Designing a minibinder against a DUF4265 domain protein

The surface this binder covers combines a helix, a strand and exposed loops, with hydrophobic patches lying beside acidic side chains. It belongs to a DUF4265 domain-containing protein from Comamonadaceae, and the binder, 89 residues long, meets it with a sheet of strands. All structures and outcomes here come from computation, and none has been measured.

The target sequence: MTTFVRLSELLDAFEWVSAVGPFENNAYVSRETGKIWLVSDLDDSGDEPPADVDDDSLYLAVPSKNELDLGRSLALEFTEEHVPARSVEVRGFFGRPGAYGKFKSLLDAIGMLDTWHAYESNGIEQALRAWADQNGIQFTAEPP

The starting binder: EEDYVYFFRSKNYKIFIFQDEEDPDTIKVFVMNKEGIRYYKFSDNRADKLAEIAQEAFLFLLDNDDSFVVEVYDYDGKLVKKIEYRKER

A model of the two together, with the target as the first chain:
């Protein structure tokens, strides 16, 4: 069974489920159609997702960055690879509020912030492509 | 300083505008319609920038729908303001 999805839409849904706010963010891919449904507990309008959206046989739940180990683990991996002299300092950021802000500030101060953004973007895309492959998703052409 | 979540909803669009609690230097915008989703990120966390983006979403919906609702929530999830708009003919 093959589901067709646009990679750009999956990436945006990934950002949705990974964002942290005072509401619950989930996203579901229809196995039949490839349509992505974004769900929030703030949205009680009449435009609700399908009632069976939590049925794993019909819908795939889009994983968050934490579920794909793209948070702390990716930052530490980047640091060991590109700035190993700062690994102990970076490890000390995590487990406290504001860890990513401190991490990005450190990288900015040493001119590595753009390198990190590229590394992060590539890591996200690779993880989502692997997840998609494991779940029978193929990607369609992006519009011009 | 107060951080807010803006939620715009119409027949054709849902737009969320908020500051991510784990990436607080940025404002995140999600625009959804029947054709898909779009994500935008702005490296500016000031309250007047948030209001500026919300005004742009308001103007966008004026051009693209006949009516819409704006809901504003605080970061405890409490609704603090609700505006209903209907375009005159």
């Amino acid at each position: 069974m093959t589901t067709f999805v646009r990679l750009s839409e999956l990436l945006d849904a990934f950002e949705w489920v990974s964002a942290v706010g005072p509401f619950e963010n989930n996203a579901y891919v229809s196995r039949e159609t490839g349509k992505i449904w974004l769900v929030s507990d703030l949205d009680d309008s009449g435009d609700e997702p399908p009632a069976d959206v939590d049925d794993d046989s019909l819908y795939l739940a889009v994983p968050s960055k934490n579920e794909l180990d793209l948070g702390r683990s990716l930052a530490l991996e980047f640091t060991e690879e590109h700035v190993p002299a700062r690994s102990v300092e970076v490890r000390g950021f995590f487990g406290r509020p504001g860890a990513y802000g401190k991490f990005k500030s450190l990288l900015d101060a040493i001119g590595m912030l753009d390198t990190w953004h590229a590394y992060e973007s590539n890591g996200i895309e690779q993880a989502l492509r692997a997840w998609a492959d494991q779940n029978g998703i193929q990607f369609t052409a992006e519009p011009p | 300083e107060e951080d807010y979540v803006y939620f715009f909803r119409s027949k054709n669009y849902k737009i969320f505008i908020f500051q991510d609690e784990e990436d607080p230097d940025t404002i995140k915008v999600f625009v959804m319609n029947k054709e898909g989703i779009r994500y935008y990120k702005f490296s500016d966390n000031r309250a007047d920038k948030l209001a500026e983006i919300a005004q742009e979403a308001f103007l966008f919906l004026l051009d693209n729908d006949d009516s819409f609702v704006v809901e504003v929530y605080d970061y405890d999830g409490k609704l603090v303001k609700k505006i209903e708009y209907r375009k005159e003919r």

Each mutant is made from, and compared with, the best design so far, called the template. Edits always refer to the binder.

Binder Tyr73, on the fifth strand, rests against target Leu42. What does Tyr73Phe do? The modelled interaction gets stronger, and this mutant becomes the template. Phe73 keeps the contact, and binder Val5 now reaches Leu42 too. A ring without a hydroxyl probably suits this nonpolar spot.

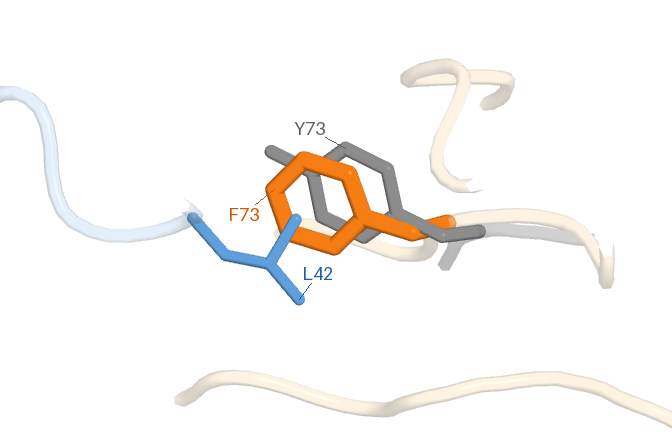
Tyr73Phe beside target Leu42, with the old side chain gray, the new one orange and target residues blue. These views use one predicted model apiece and draw its polar contacts as dashes; the text goes by what most predictions agree on, which may be fewer bonds.

Binder Phe18, on the second strand, lies against target Ala19 and Phe23. What if Phe18Trp comes with Phe73Tyr, restoring the hydroxyl near target Leu42? The result is a poorer predicted binder. Trp18 keeps its neighbours and hydrogen-bonds to the target's Val20 backbone, while Tyr73 still meets Leu42. Undoing the earlier gain may account for some of the loss.

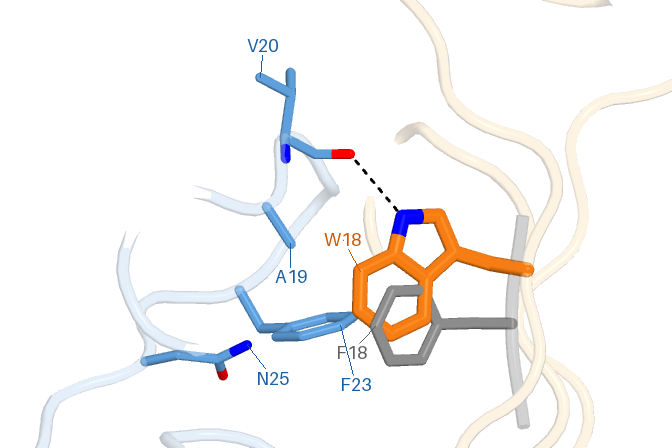
Phe18Trp among target Ala19, Val20, Phe23 and Asn25.

And Phe18Trp alone, at that same patch? The modelled interaction again weakens. Trp18 bonds to the target's Val20 backbone, but binder Asp20 loses its own hydrogen bond there, along with its contact with target Ala19. In this template, the larger ring seems to disturb the adjoining binder loop.

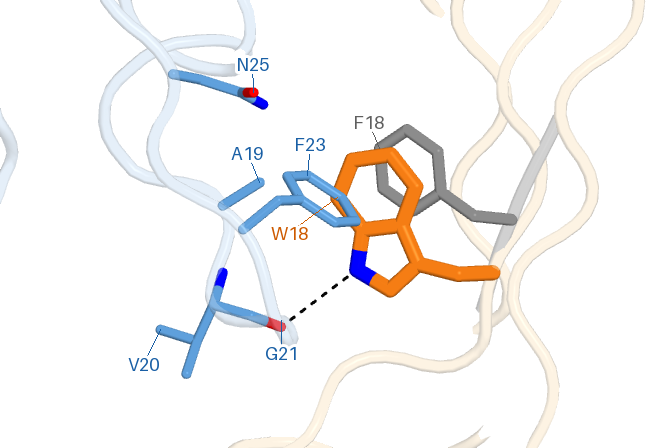
Phe18Trp with target Ala19, Val20, Gly21 and Phe23.

In that loop, binder Glu21 touches target Val20 and Gly21 and bonds to Val20 backbone to backbone. Does Glu21Met matter? Predicted binding is about the same, so the template stays. Met21 extends to target Pro22 and preserves the backbone bond, which needs no particular side chain and may explain the tolerance.

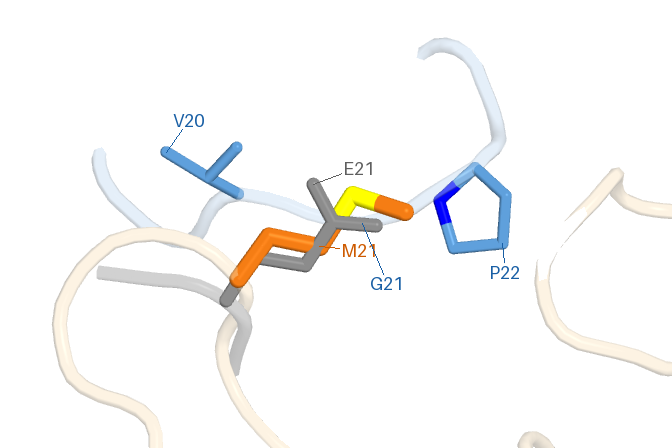
Glu21Met beside target Val20, Gly21 and Pro22.

Binder Phe7, on the first strand, contacts target Asp43; loop residue Gly36 grazes target Glu9; and Tyr39, on the fourth strand, lies against target Asp12 and Glu15. How do Phe7Lys, Gly36His and Tyr39Lys fare among these acids? They make a far poorer predicted binder. Lys7 forms salt bridges with target Asp43 and Asp44 and bonds to the target's Leu42 backbone, but His36 only skims Glu9 and Lys39 has no lasting contact. Exposed charge pairs probably cannot repay the lost aromatic packing.

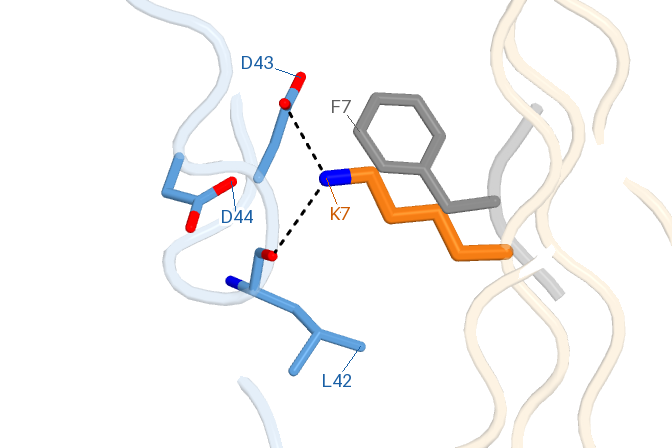
Phe7Lys with target Leu42, Asp43 and Asp44.

Binder Lys28, on the third strand, scarcely reaches target Glu15. What follows from Lys28His? The modelled interaction holds level, and the edit is not kept. His28 and binder Phe30 both settle against target Ala19 while binder Asp20 leaves it, so gains and losses may cancel.

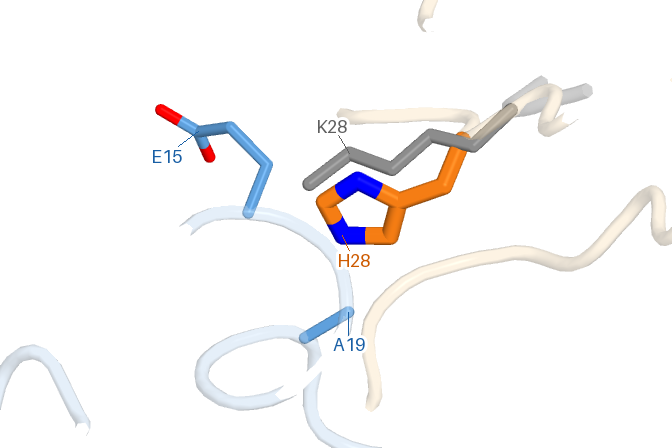
Lys28His near target Glu15 and Ala19.

What about replacing that same lysine with a small amide, in Lys28Asn? Predicted binding again changes little, and the template stands. Asn28 only brushes target Ala19. The lysine's charge appears dispensable, at least when another polar residue takes its place.

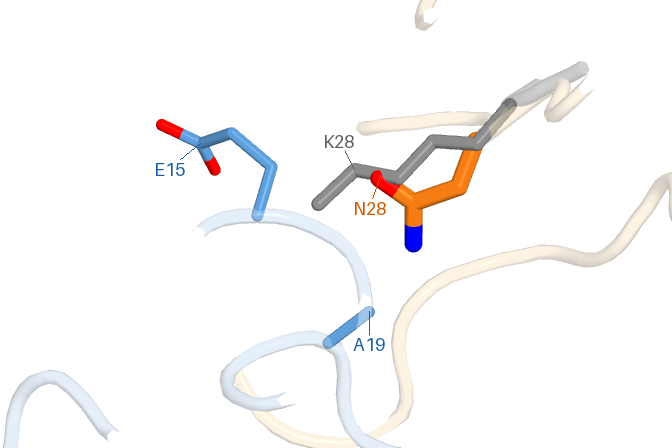
Lys28Asn near target Glu15 and Ala19.

Binder Ile37, on the fourth strand, sits against target Ile36 and Leu38, its backbone bonded to target Glu9. Binder Gly77, in a loop, lies just within reach of target Pro22 and Leu42. What do Ile37Leu and Gly77Leu bring? The modelled interaction gets weaker. Leu37 contacts target Asp12 and Leu38, and Leu77 covers target Pro22 and Phe23. Replacing glycine might strain the loop, but the contacts do not settle the cause.

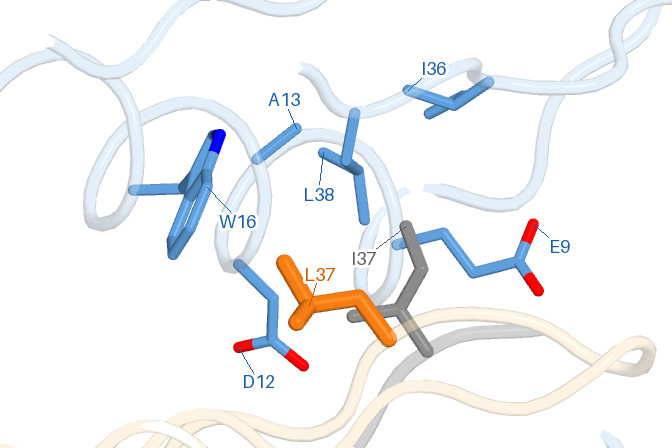
Ile37Leu among target Glu9, Asp12, Ile36 and Leu38.

Binder Met32, on the third strand, touches target Leu38. What if Met32Ile joins Glu21Met, beside target Val20 and Gly21, and Lys28His, near target Glu15? This is a better predicted binder, and all three edits enter the template. Ile32 spans target Trp16 and Leu38, Met21 reaches target Pro22, and His28 meets target Ala19. Broader nonpolar packing is the likely reason. Met32Ile is the new ingredient, but it is not tested alone and may depend on its companions.

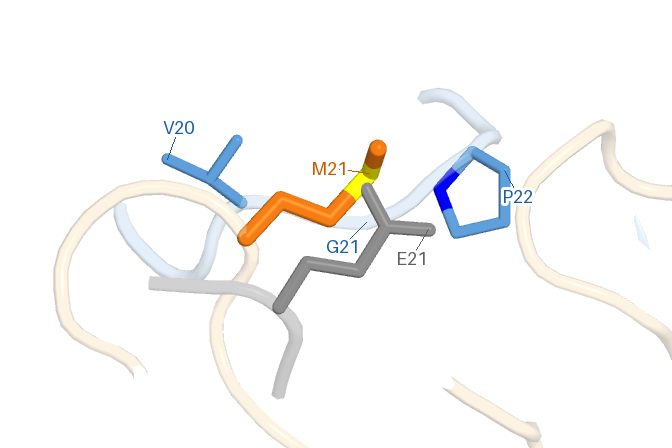
Glu21Met against target Val20, Gly21 and Pro22.

Binder Phe16, on the second strand, contacts target Trp16 and Ser40; Ile37 now touches target Asp12, Trp16 and Leu38; and loop residue Asp76 grazes target Pro22. Where do Phe16Asn, Ile37Thr and Asp76His lead? The modelled interaction becomes much weaker. Asn16 retains only Trp16, Thr37 only Leu38, and His76 stays marginal. Smaller, polar side chains probably leave this hydrophobic patch poorly covered.

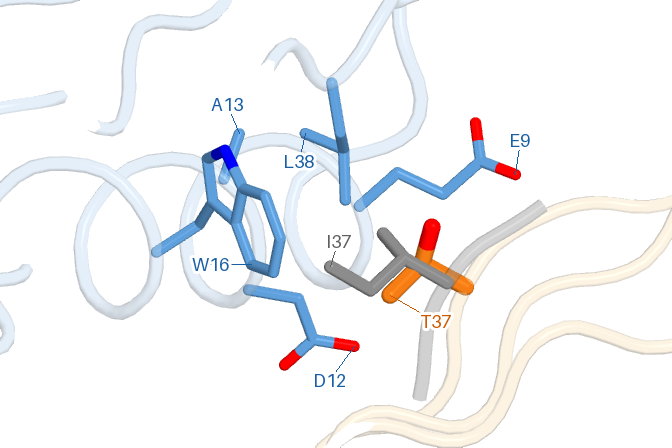
Ile37Thr with target Asp12, Trp16 and Leu38.

Binder Asp25, in a loop, hardly meets target Lys104. How does Asp25Tyr fare with Ile37Leu, at the position over target Asp12, Trp16 and Leu38? The pair gives a better predicted binder, and both edits are carried forward. Tyr25 lies along target Gly101, Lys104 and Ser105, and binder Asp23 and Pro24 gain packing on the same helix. Leu37 keeps the isoleucine's partners. The wider footprint plausibly helps, though neither edit is isolated.

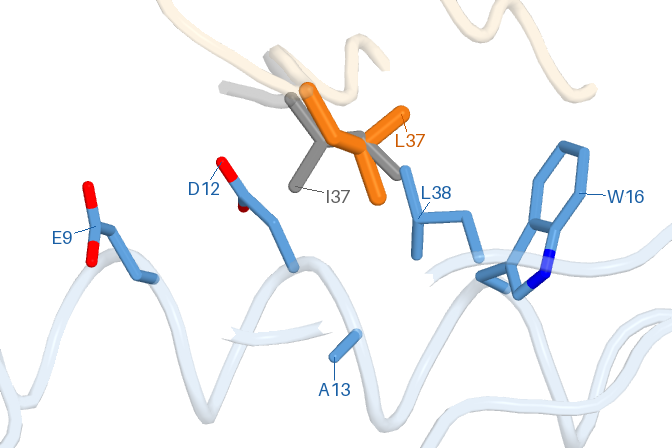
Ile37Leu with target Asp12, Trp16 and Leu38.

Binder Thr26, on the third strand, hydrogen-bonds to target Lys104; Arg38, on the fourth, brushes target Asp12; and terminal Arg89 has no regular partner. What comes of Thr26Ile, Arg38Lys and Arg89Gln? Predicted binding is essentially unchanged, and the template is retained. Ile26 gives up the hydrogen bond, while Lys38 and Gln89 remain peripheral. That bond seems to contribute little.

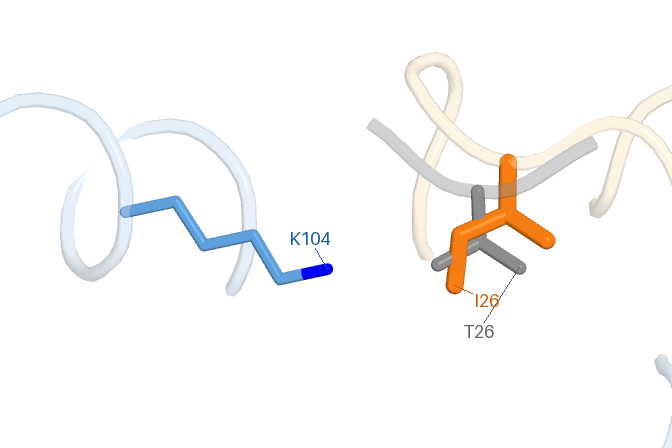
Thr26Ile beside target Lys104.

Binder Val5, on the first strand, touches target Pro22 and Phe23; loop residue Glu22 touches target Val20; and Phe73 touches target Leu42. What happens with Val5Ala, Glu22Asp and Phe73Trp? The modelled interaction is about as strong as before, and none is adopted. Ala5 loses Phe23, while Asp22 and Trp73 keep their partners. Binder Phe16 picks up target Phe23, perhaps compensating.

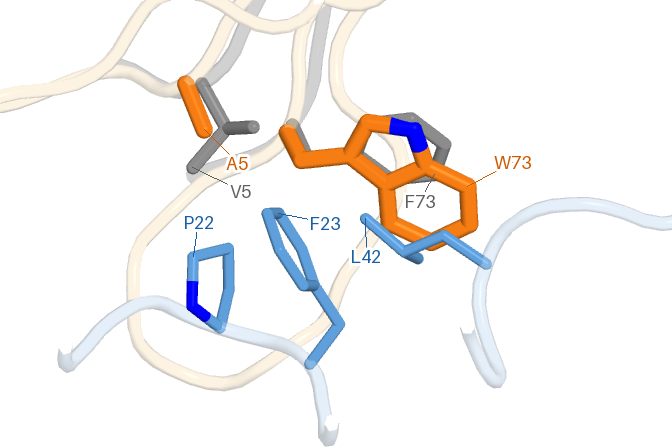
Val5Ala and Phe73Trp with target Pro22, Phe23 and Leu42.

Binder Phe16 now spans target Trp16, Ser40 and Leu42, while binder Asp20 rests on target Val20 and bonds to its backbone. What is the effect of Phe16Leu with Asp20Val? The mutant is a poorer predicted binder. Leu16 trades those partners for target Phe23, the new valine makes only glancing contact, and binder Met21 loses its backbone bond to target Val20. Either the missing ring or the loosened loop could be responsible.

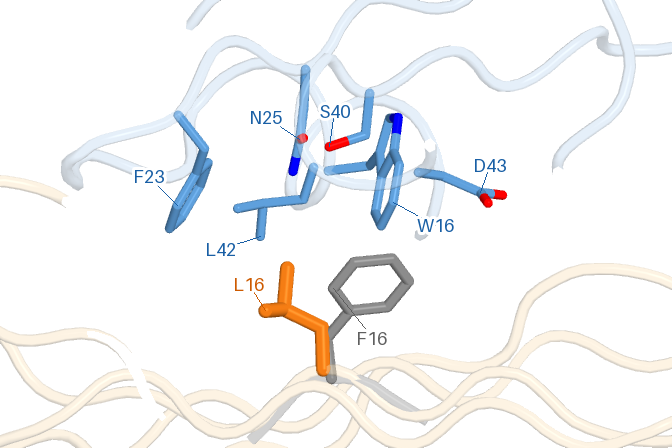
Phe16Leu among target Trp16, Phe23, Ser40 and Leu42.

Binder Tyr25 covers target Gly101, Lys104 and Ser105, and binder Ser43, on the fourth strand, just reaches target His117. What if Tyr25Asp accompanies Ser43Leu? Predicted binding stays roughly level, leaving the template in place. Asp25 largely lets go of the helix, while Leu43 settles against His117. One contact may replace the other, or the tyrosine may matter less than its footprint suggests.

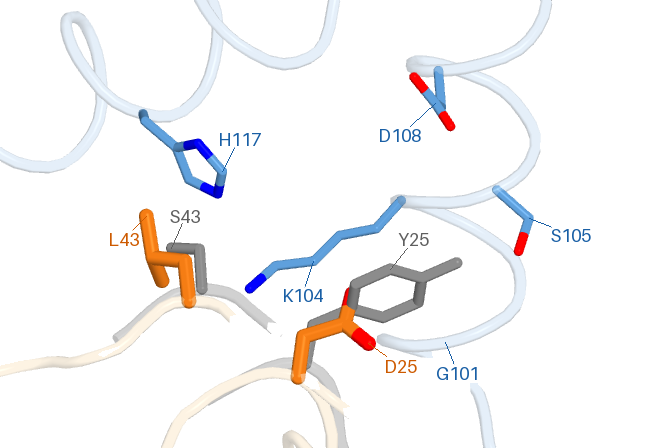
Tyr25Asp and Ser43Leu with target Gly101, Lys104, Ser105 and His117.

Binder Phe18 now contacts target Ala19, Gly21 and Phe23, and Thr26 still bonds to target Lys104. How do Phe18Trp and Thr26Ile behave together? The modelled interaction hardly shifts, and neither is kept. Trp18 adds packing and a backbone hydrogen bond at target Val20, while Ile26 only grazes Lys104. Binder Asp20 loses nothing this time, which may be why tryptophan is tolerated here.

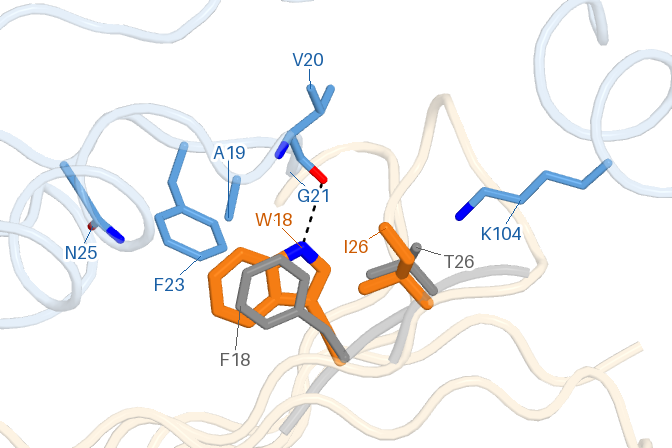
Phe18Trp and Thr26Ile with target Ala19, Val20, Phe23 and Lys104.

Binder His28 rests against the methyl group of target Ala19. What does His28Leu do? The modelled interaction gets far weaker. Leu28 still touches Ala19, but binder Asp20 loses both its hydrogen bond and its packing at target Val20. Since lysine, histidine and asparagine performed alike earlier, a polar residue here may help position the binder's Asp20 loop.

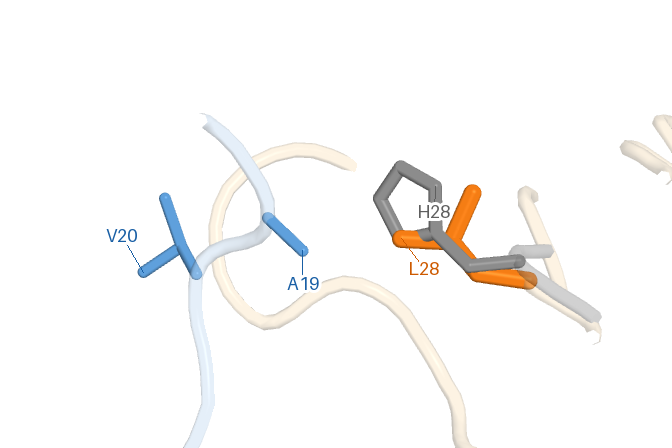
His28Leu beside target Ala19 and Val20.

Binder Asp20 accepts a hydrogen bond from the target's Val20 backbone. How does Asp20Asn, similar in size but uncharged, compare? It is a much poorer predicted binder. Asn20 loses the bond and scarcely touches Val20, and binder Phe16 slips off target Ser40. The carboxylate, a stronger acceptor than an amide, probably anchors this loop.

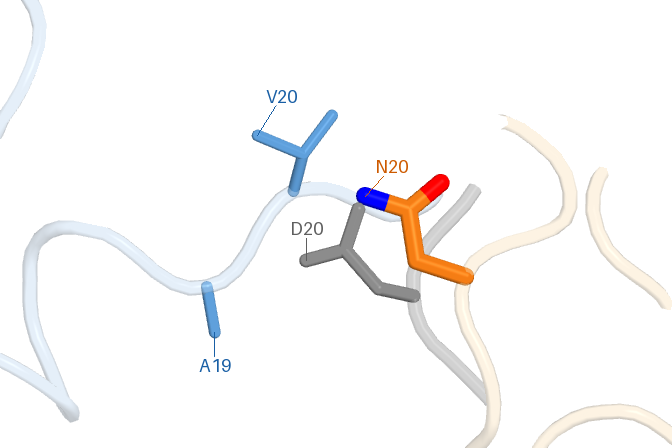
Asp20Asn beside target Ala19 and Val20.

Binder Arg9, on the first strand, now only skims target Ser45. Does Arg9Lys change anything? Predicted binding is much the same, and the template stays. Lys9 has the same charge and the same faint contact, which likely explains the indifference.

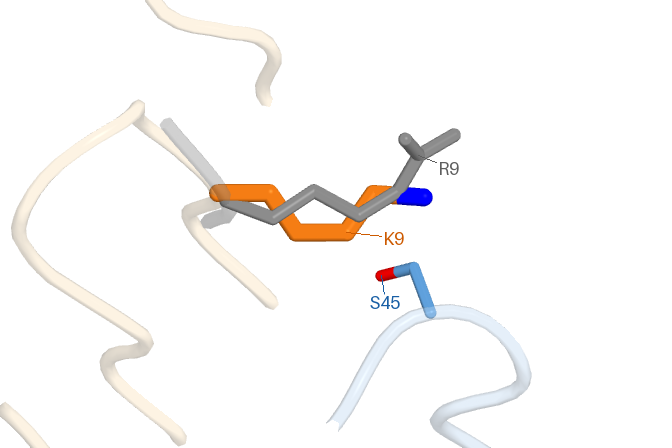
Arg9Lys near target Ser45.

The best design overall carries Glu21Met, Asp25Tyr, Lys28His, Met32Ile, Ile37Leu and Tyr73Phe. It is a far better predicted binder than the start, with a confidently modelled interface.

Its sequence: EEDYVYFFRSKNYKIFIFQDMEDPYTIHVFVINKEGLRYYKFSDNRADKLAEIAQEAFLFLLDNDDSFVVEVFDYDGKLVKKIEYRKER

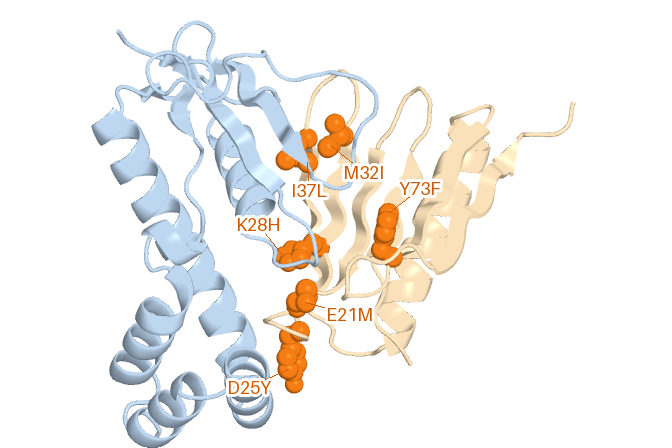
The whole final complex, with the target pale blue, the binder pale orange and side chains that differ from the start as orange spheres.

What, then, does this target want? The predictions favor a binder loop fastened to the backbone of target Val20, through an aspartate at binder position 20 and the main chain of position 21, with a polar residue at 28. Around it they favor hydrophobic cover: binder Phe16, Phe30, Ile32 and Leu37 over the target's Trp16 and Leu38 patch, binder Phe18 against target Ala19 and Phe23, and phenylalanine over tyrosine at 73, beside target Leu42. The best design also keeps aromatic rings at 7 and 39 and reaches the target's Lys104 helix with Tyr25, although their separate contributions are uncertain.

The predictions argue most clearly against neutralizing binder Asp20 or placing leucine at 28. They also disfavor the combinations that trade packed rings and aliphatic side chains for lysines or small polar residues, even where salt bridges appear, and tryptophan at 18 is at best neutral. An added contact seems worthwhile only when the loop anchor and the hydrophobic cover survive it.